# Exploring a nanobody's interface with a bacterial glutaredoxin

The target is a glutaredoxin family protein from Gracilibacillus thailandensis: MKGENVMKQVILYSSDHCIFCVKMKEWLKQNQISYIDKNLKKREYSQELKQYNAVGIPFILIIDNKTNDKKIVQGFQPDLVKKYLND

The starting binder is a nanobody of 126 residues: EVQLQASGGGLVQAGGSLRLSCAASGRTISTYDMAWFRQAPGKEREFVTAILSNPRYTSYTDSVKGRFTISRDNAKNTVYLEMNSLKPEDTAVYYCATARGPPGGFFYLESGVEYWGQGTQVTVSS

The predicted pose of the binder on its target:
């Protein structure tokens, strides 16, 4: 890692009662991946997901801070999250 | 093609109970995730609960957790919603829905729904 800059932003859309969201949060913490949690208790966050045509949660948006390229992971798929973070 | 028929709605006093059924036809639902949504008058349709094809995985919106229980009986091709301790704010048309959800996740939004049932009215009087 260059280690000098945060190259990717991670946003997790979640619910407290979704076991896969709990598992994703645990995995992100164990792997020292910083993220913004957008809990769907707030209507504005569910409206954001509608704009992505999301099918469900956990929903992870990975944004390249240099290019603004966006990658989406739907469901508990930590290998795909790791892949997109290392691209 | 899957056809879903929700039933079991009615009028009940606050604190009461109802059991909704969602019978599927056209194909077996054993490999589908199933959910209940509801729409109160003048409001958008909202997620209530879901059960995955693996029925040990369930999810509930905060306002119903502890009061509602979703279950499925694949032999009868049917999903149930047991509603206890009903409140006036539970008044809505209840819709069952199905989808092949994301791997390791719950479909939670209308955009993820592949098939909708017609809906059954639940009215909770104070």
């Amino acid at each position: 890692m260059k280690g000098e800059n945060v190259m990717k932003q991670v946003i997790l859309y979640s619910s407290d009662h979704c076991i896969f969201c709990v598992k994703m949060k645990e995995w992100l913490k164990q792997n020292q991946i910083s993220y913004i949690d957008k809990n769907l208790k707030k209507r504005e966050y569910s409206q954001e997901l509608k704009q992505y045509n999301a099918v469900g949660i956990p929903f992870i948006l990975i944004i390249d801070n240099k290019t603004n390229d966006k990658k989406i992971v739907q469901g508990f798929q930590p290998d795909l999250v790791k892949k997109y973070l290392n691209d | 093609e899957v056809q879903l028929q929700a039933s079991g709605g009615g009028l009940v006093q606050a604190g009461g109970s109802l059991r909704l059924s969602c019978a599927a036809s056209g194909r077996t639902i054993s490999t589908y995730d199933m959910a209940w949504f509801r729409q109160a008058p003048g409001k958008e349709r909202e997620f209530v609960t879901a059960i995955l094809s693996n029925p040990r995985y369930t999810s509930y919106t905060d306002s119903v957790k502890g009061r509602f229980t979703i279950s499925r009986d694949n032999a009868k091709n049917t999903v149930y919603l047991e509603m206890n301790s009903l409140k006036p704010e539970d008044t809505a048309v209840y819709y069952c829905a199905t989808a092949r959800g994301p791997p390791g996740g719950f479909f939670y939004l209308e955009s993820g729904v592949e098939y909708w049932g017609q809906g059954t009215q639940v009215t909770v009087s104070s």

The site includes the target's stretch from Ser15 to Phe20, a helical face bearing Leu49 and Lys50, the loop from Asn53 to Pro58, and the segment from Gln74 to Gln77. The nanobody's CDR3 loop supplies most of the starting contacts, including backbone hydrogen bonds to the target's Val55, Ile57 and Phe76. CDR2 lies against the target's Ile19 and Phe20, while framework residues reach its His17 and Lys50.

All structures here are computed, and each outcome rests on a model's rating of the interface rather than on an experiment. Every variant is built from and compared with the reference, the best design up to that point. Numbering runs sequentially along each chain, without an antibody scheme.

## 1. Arginine at 109

Q: What happens when CDR3's leucine 109 changes to arginine?

A: The variant comes out behind in the prediction. Leu109 rests against the target's Leu49 and Ala54, whereas the model cannot place the arginine version with confidence. A charged group probably suits this nonpolar patch poorly, and the target's nearby Lys50 is also positive.

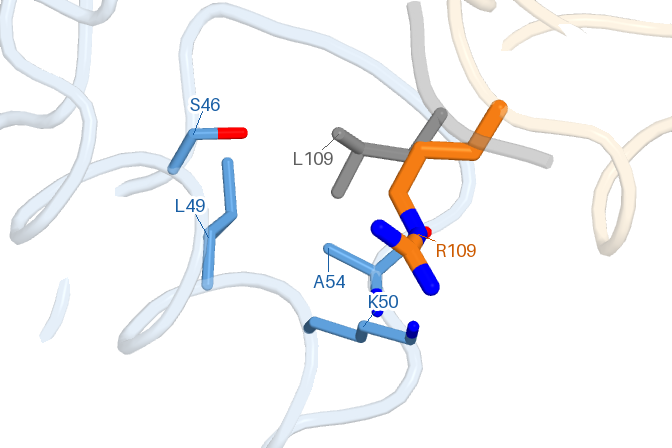
Leucine 109 to arginine near the target's Leu49, Lys50 and Ala54, with the old side chain gray, the new one orange and target residues blue. These views use one predicted model apiece and draw its polar contacts as dashes; only those that persist from model to model count as bonds in the text.

## 2. Serine at 105

Q: How does glycine 105 to serine, also in CDR3, compare?

A: It comes out about level. Like glycine, serine only grazes the target's Phe20, Ile57, Pro58 and Gly75. Elsewhere, the binder's Tyr108 gains contact with the target's His17, while losses include the salt bridge from its Glu44 to the target's Lys50. A small, neutral side chain seems tolerable, but the reference keeps glycine.

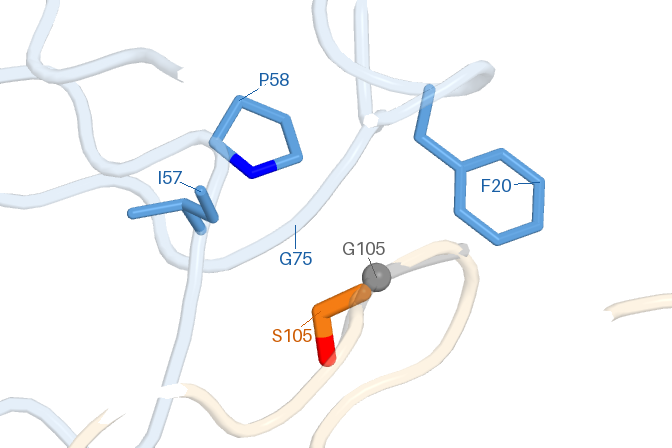
Glycine 105 to serine, with the target's Phe20, Ile57, Pro58 and Gly75.

## 3. Phenylalanine at 109

Q: What does leucine 109 to phenylalanine do?

A: This variant comes out ahead in the prediction and becomes the reference. The ring keeps leucine's contacts with the target's Leu49 and Ala54 and extends to Ser46, Lys50 and Val55. The residue's backbone also forms a hydrogen bond with that of Val55. A broader nonpolar side chain likely fills the space between the target's helix and loop more completely.

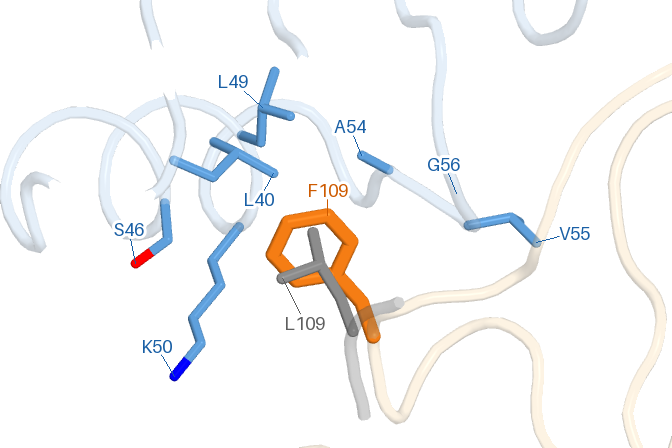
Leucine 109 to phenylalanine, with the target's Ser46, Leu49, Lys50, Ala54 and Val55.

## 4. Leucine at 103

Q: How does CDR3 respond to proline 103 to leucine?

A: The prediction puts it far behind. Both residues touch the target's Gln77 and make a backbone hydrogen bond with its Phe76, although the binder's neighboring Pro102 loses touch with the target's Gly75. So small a difference hardly explains the drop. Proline's ring restricts the backbone and may help shape the loop.

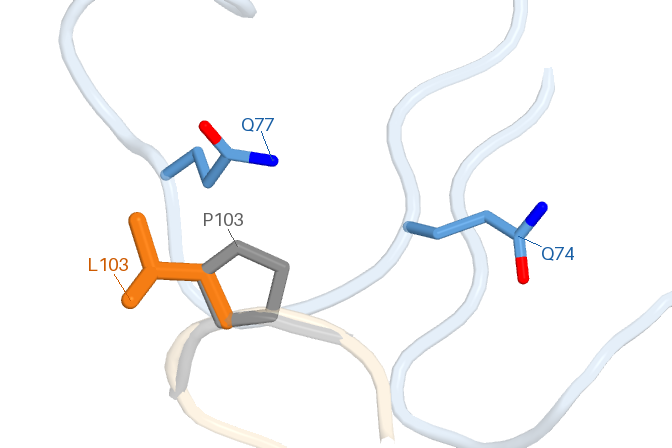
Proline 103 to leucine, beside the target's Gln74 and Gln77.

## 5. Glutamate at 111

Q: What follows from serine 111 to glutamate, further along CDR3?

A: The replacement comes out behind. Ser111 makes a hydrogen bond to the backbone of the target's Ala54. Glutamate gives that up and lies against the target's Asn53, while the binder's Phe109 loses contact with the target's Lys50. A short hydroxyl side chain probably fits this backbone partner better than a longer, charged one.

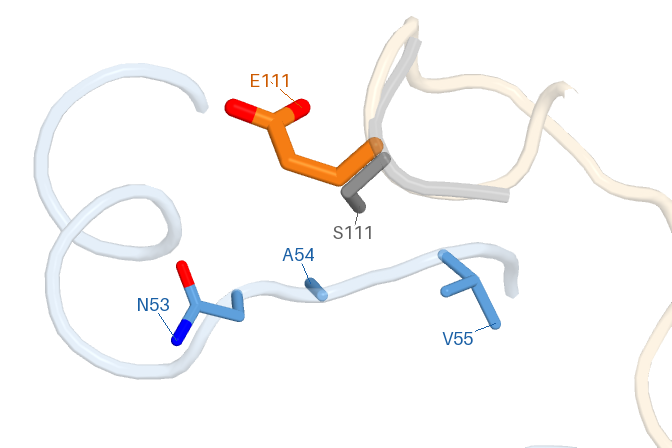
Serine 111 to glutamate, with the target's Asn53, Ala54 and Val55.

## 6. Tryptophan at 106

Q: Where does phenylalanine 106 to tryptophan leave the design?

A: Far behind in the prediction. This CDR3 phenylalanine sits against the target's Cys18 and Phe20 and forms a backbone hydrogen bond with its Ile57. Tryptophan keeps all of that and reaches the target's Ile19 too, so the contacts do not account for the result. The larger ring system may fit awkwardly even while touching more.

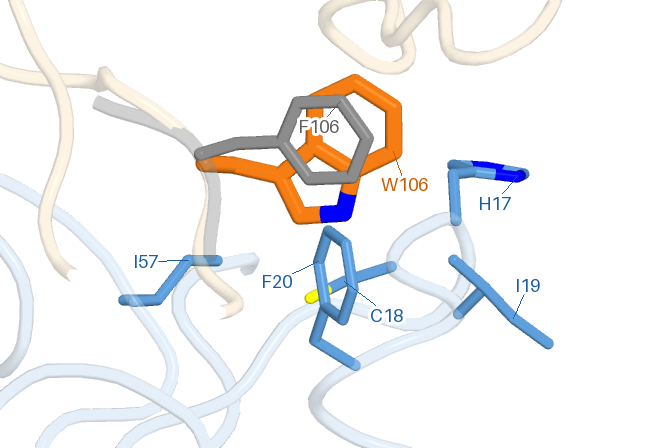
Phenylalanine 106 to tryptophan, near the target's Cys18, Ile19, Phe20 and Ile57.

## 7. Lysine at 107

Q: And phenylalanine 107 to lysine, one step along the loop?

A: This one also lands far behind. Phe107 leans on the target's Val55, whereas lysine just brushes Val55 and Gly56. The binder's contact with that glycine passes from Pro102 to Phe109. Trading a ring for a flexible, charged chain likely uncovers the valine and may weaken support for CDR3 itself.

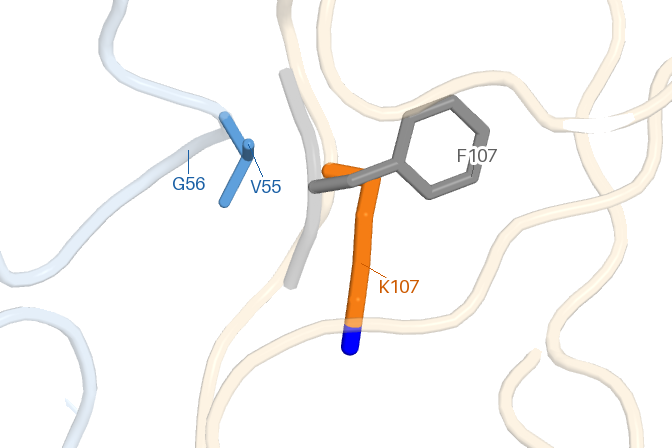
Phenylalanine 107 to lysine, with the target's Val55 and Gly56.

## 8. Alanine at 101

Q: What is the effect of glycine 101 to alanine in CDR3?

A: The prediction places the variant behind the reference. Glycine makes only glancing contact with the target's Val55, and alanine has no consistent target partner. That explains little, though the loop may need a backbone shape that glycine adopts more easily.

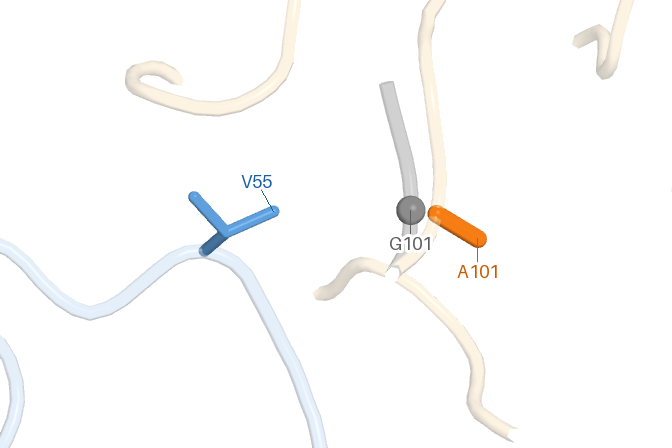
Glycine 101 to alanine, near the target's Val55.

## 9. Tyrosine at 59

Q: Over in CDR2, how does serine 59 to tyrosine fare?

A: It comes out ahead in the prediction and is carried forward. Serine scarcely reaches the target's His17. Tyrosine lies against the target's Ser15, His17, Cys18 and Ile57 and forms a hydrogen bond to Ser15. Elsewhere, the binder's Phe106 gains contact with the target's Ile19, and its Asp62 loses a hydrogen bond to His17. A ring with a polar tip plausibly suits this partly polar surface, spanning a gap that serine leaves open.

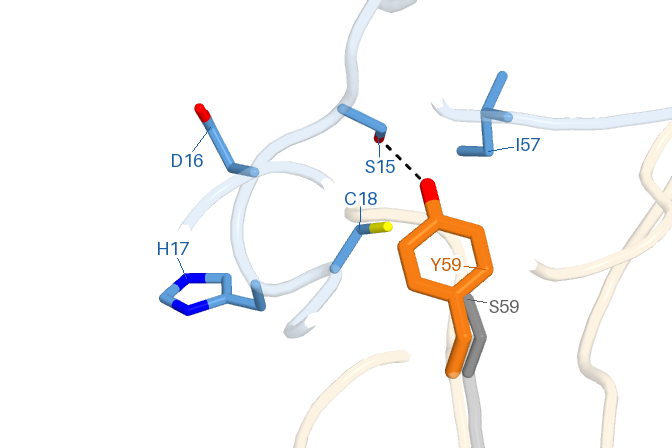
Serine 59 to tyrosine, with the target's Ser15, His17, Cys18 and Ile57.

## 10. Histidine at 109

Q: What comes of phenylalanine 109 to histidine?

A: The variant falls far behind in the prediction. Phenylalanine's contacts across the target's Leu49 and Ala54 patch disappear, histidine finds no stable partner, and the nanobody shifts. The binder's Tyr57 leaves the target's Ile19 and Phe20 for Phe76, and its Arg56 forms a salt bridge with the target's Asp79. Together with the arginine result, this suggests that the patch wants a nonpolar side chain, and that an aromatic ring alone is not enough.

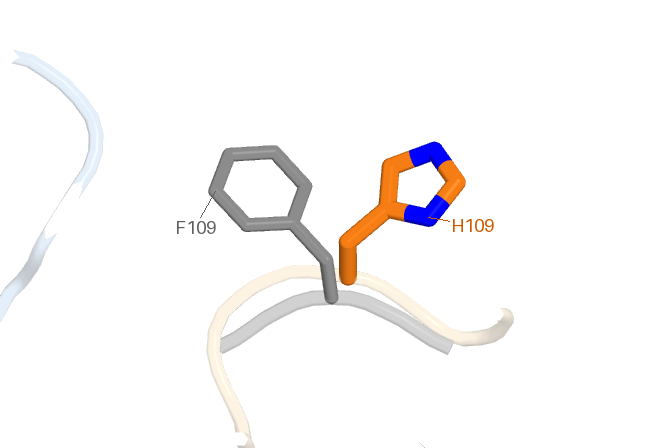
Phenylalanine 109 to histidine, with the old binder laid onto the new pose and no target residue close enough to draw.

## 11. Alanine at 103

Q: How does the model treat proline 103 to alanine?

A: It comes out far behind. Alanine retains the contact with the target's Gln77 and the backbone hydrogen bond to its Phe76. The binder's Tyr59 loses touch with the target's Ile57, while its Lys65 gains a hydrogen bond to the target's His17. Contacts again explain little. Since both a larger and a smaller side chain trail badly, proline's backbone constraint is the likelier explanation.

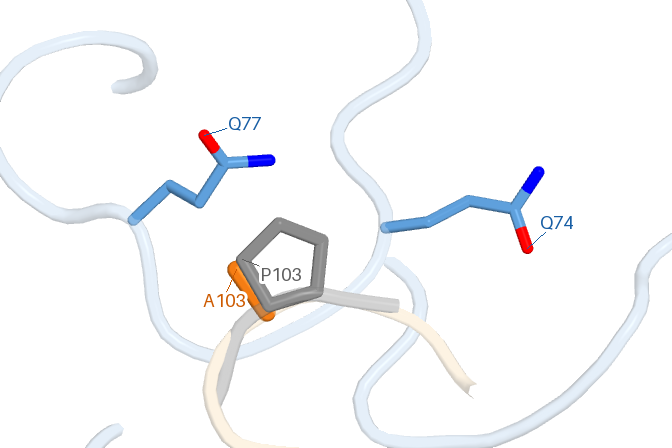
Proline 103 to alanine, beside the target's Gln74 and Gln77.

## 12. Asparagine at 108

Q: What does CDR3's tyrosine 108 to asparagine bring?

A: The prediction leaves it far behind. Tyr108 rests on the target's Leu40 and makes a backbone hydrogen bond with its Val55. With asparagine, the nanobody adopts a different pose in which this residue merely skims the target's His17. The ring may help seat the backbone against the target, a job that a short amide does poorly.

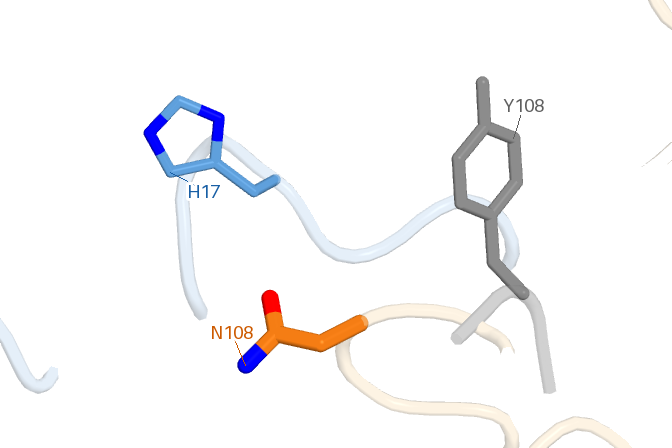
Tyrosine 108 to asparagine near the target's His17, with the old binder laid onto the new pose.

## 13. Aspartate at 102

Q: What happens with proline 102 to aspartate in CDR3?

A: This variant comes out behind. Proline touches the target's Gly56, Gln74 and Gly75, and aspartate keeps only Gln74. The carboxylate gains no salt bridge, so it is probably a poor exchange for a nonpolar surface beside these glycines.

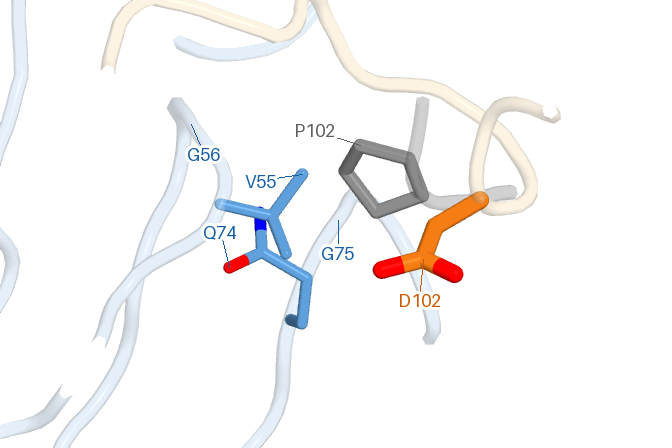
Proline 102 to aspartate, with the target's Gly56, Gln74 and Gly75.

## 14. Isoleucine at 102

Q: What about proline 102 to isoleucine?

A: Isoleucine comes out ahead in the prediction, giving a new reference. It keeps the target's Gly56 and Gln74 and trades Gly75 for Val55. The gain comes even though the binder's Pro103 loses its backbone hydrogen bond to the target's Phe76. Set beside aspartate, this suggests that position 102 rewards nonpolar contact and, unlike 103, does not depend on proline.

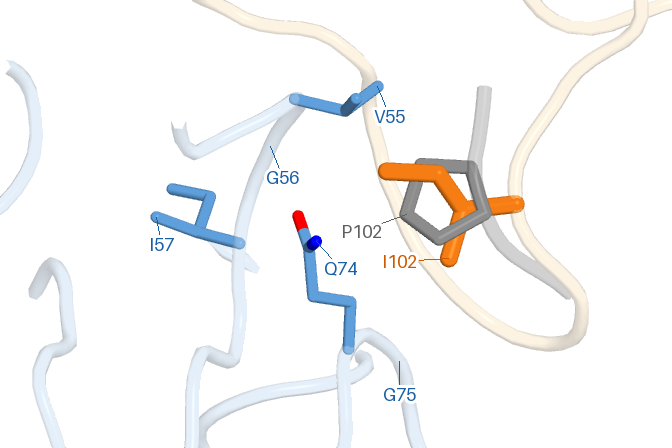
Proline 102 to isoleucine, with the target's Val55, Gly56, Gln74 and Gly75.

## 15. Isoleucine at 57

Q: Back in CDR2, how does tyrosine 57 to isoleucine compare?

A: The model puts it behind. The binder's Tyr57 covers the target's Ile19 and Phe20, but the replacement only just reaches Ile19. The binder's Tyr59 also loses the target's His17, although its Glu44 gains a salt bridge with the target's Arg43. Isoleucine is nonpolar but seems too short to do the ring's work.

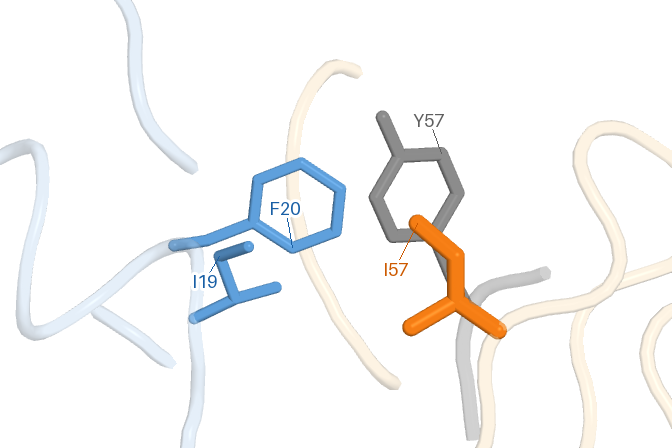
Tyrosine 57 to isoleucine, with the target's Ile19 and Phe20.

## 16. Serine at 57

Q: Where does tyrosine 57 to serine land?

A: It too comes out behind in the prediction. Serine keeps a hydroxyl but makes no lasting contact with the target, giving up Ile19 and Phe20. Both replacements here point to the reach and flat face of tyrosine's ring as its useful features.

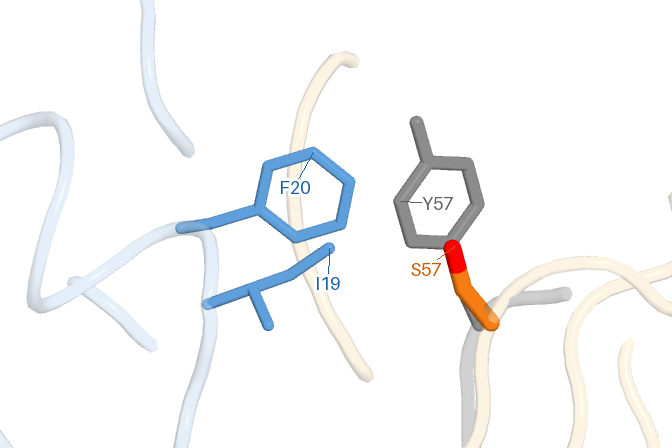
Tyrosine 57 to serine, with the target's Ile19 and Phe20.

## 17. Aspartate at 105

Q: What results from glycine 105 to aspartate?

A: The variant ends up far behind. Where glycine lightly touches the target, aspartate presses against its Cys18 and Ile57 and forms a backbone hydrogen bond with the latter. The pose shifts, however, and the binder loses both Glu44's salt bridge to the target's Lys50 and Tyr59's hold on the target's Ser15. Given that serine is tolerated, the extra bulk or charge probably disrupts the loop's fit.

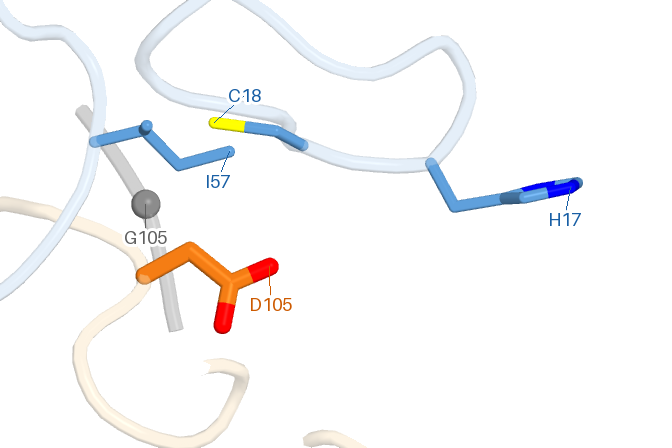
Glycine 105 to aspartate near the target's His17, Cys18 and Ile57, with the old binder laid onto the new pose.

## 18. Methionine at 109

Q: How does phenylalanine 109 to methionine do?

A: Methionine comes out behind in the prediction. It preserves the contacts with the target's Leu49, Lys50, Ala54 and Val55, including the backbone hydrogen bond, and the binder's Tyr108 gains contact with the target's Ile57. The contacts therefore leave the result unexplained. A rigid, flat ring may fill this space better than either methionine's flexible chain or the original leucine.

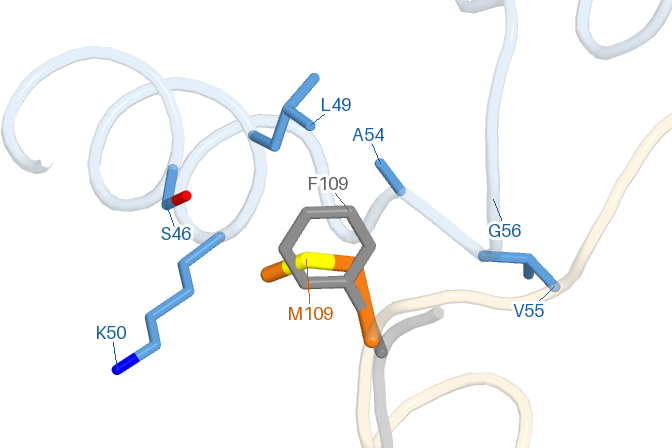
Phenylalanine 109 to methionine, with the target's Leu49, Lys50, Ala54 and Val55.

## 19. Leucine at 106

Q: What is the outcome of phenylalanine 106 to leucine?

A: It comes out far behind. Leucine keeps the target's Cys18 and Phe20 and the backbone hydrogen bond to its Ile57, but loses Ile19. The binder's Tyr57 also loses the target's Phe20, and its Tyr59 loses His17 and Cys18. With tryptophan far behind as well, this spot appears closely matched to phenylalanine's size and shape.

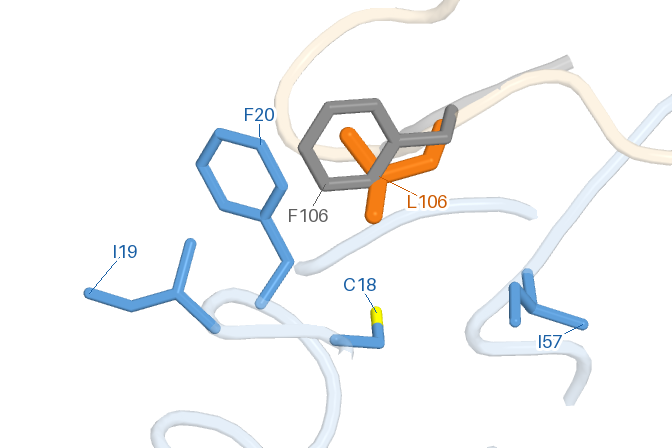
Phenylalanine 106 to leucine, near the target's Cys18, Ile19, Phe20 and Ile57.

## The resulting design

The best design is variant 14, which combines serine 59 to tyrosine, proline 102 to isoleucine and leucine 109 to phenylalanine. It comes out far ahead of the start in the prediction, and its interface is modelled with confidence.

Its sequence is: EVQLQASGGGLVQAGGSLRLSCAASGRTISTYDMAWFRQAPGKEREFVTAILSNPRYTYYTDSVKGRFTISRDNAKNTVYLEMNSLKPEDTAVYYCATARGIPGGFFYFESGVEYWGQGTQVTVSS

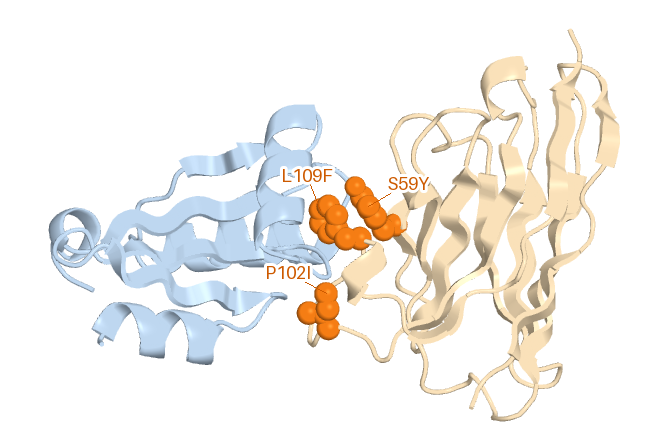
The whole final complex, with the target pale blue, the binder pale orange and the side chains that differ from the start as orange spheres.

## What this target wants

The predictions favor a CDR3 that pairs its backbone with the target's Val55, Ile57 and Phe76 and surrounds those bonds with well-fitted, largely nonpolar side chains. The binder's Phe106 suits the target's Cys18, Ile19 and Phe20, and its Phe109 suits the patch around Leu49 and Ala54. The binder's Ile102 and Phe107 cover the target's Val55, while its Tyr108 meets Leu40.

In CDR2, the predictions favor tyrosines at both 57 and 59, the first covering the target's Ile19 and Phe20 and the second reaching its Ser15 and Cys18. They also favor keeping the binder's Gly101 and Pro103, probably for loop shape, glycine or serine at 105, and Ser111 for its hydrogen bond to the target's Ala54 backbone.

The changes to avoid, on these predictions, are charges at binder positions 102, 105, 107, 109 and 111, smaller polar replacements for the rings at 57, 108 and 109, and a larger or smaller side chain at 106. Added contacts alone are an unreliable guide, and the model favors side chains whose shape and chemistry both match the surface they meet.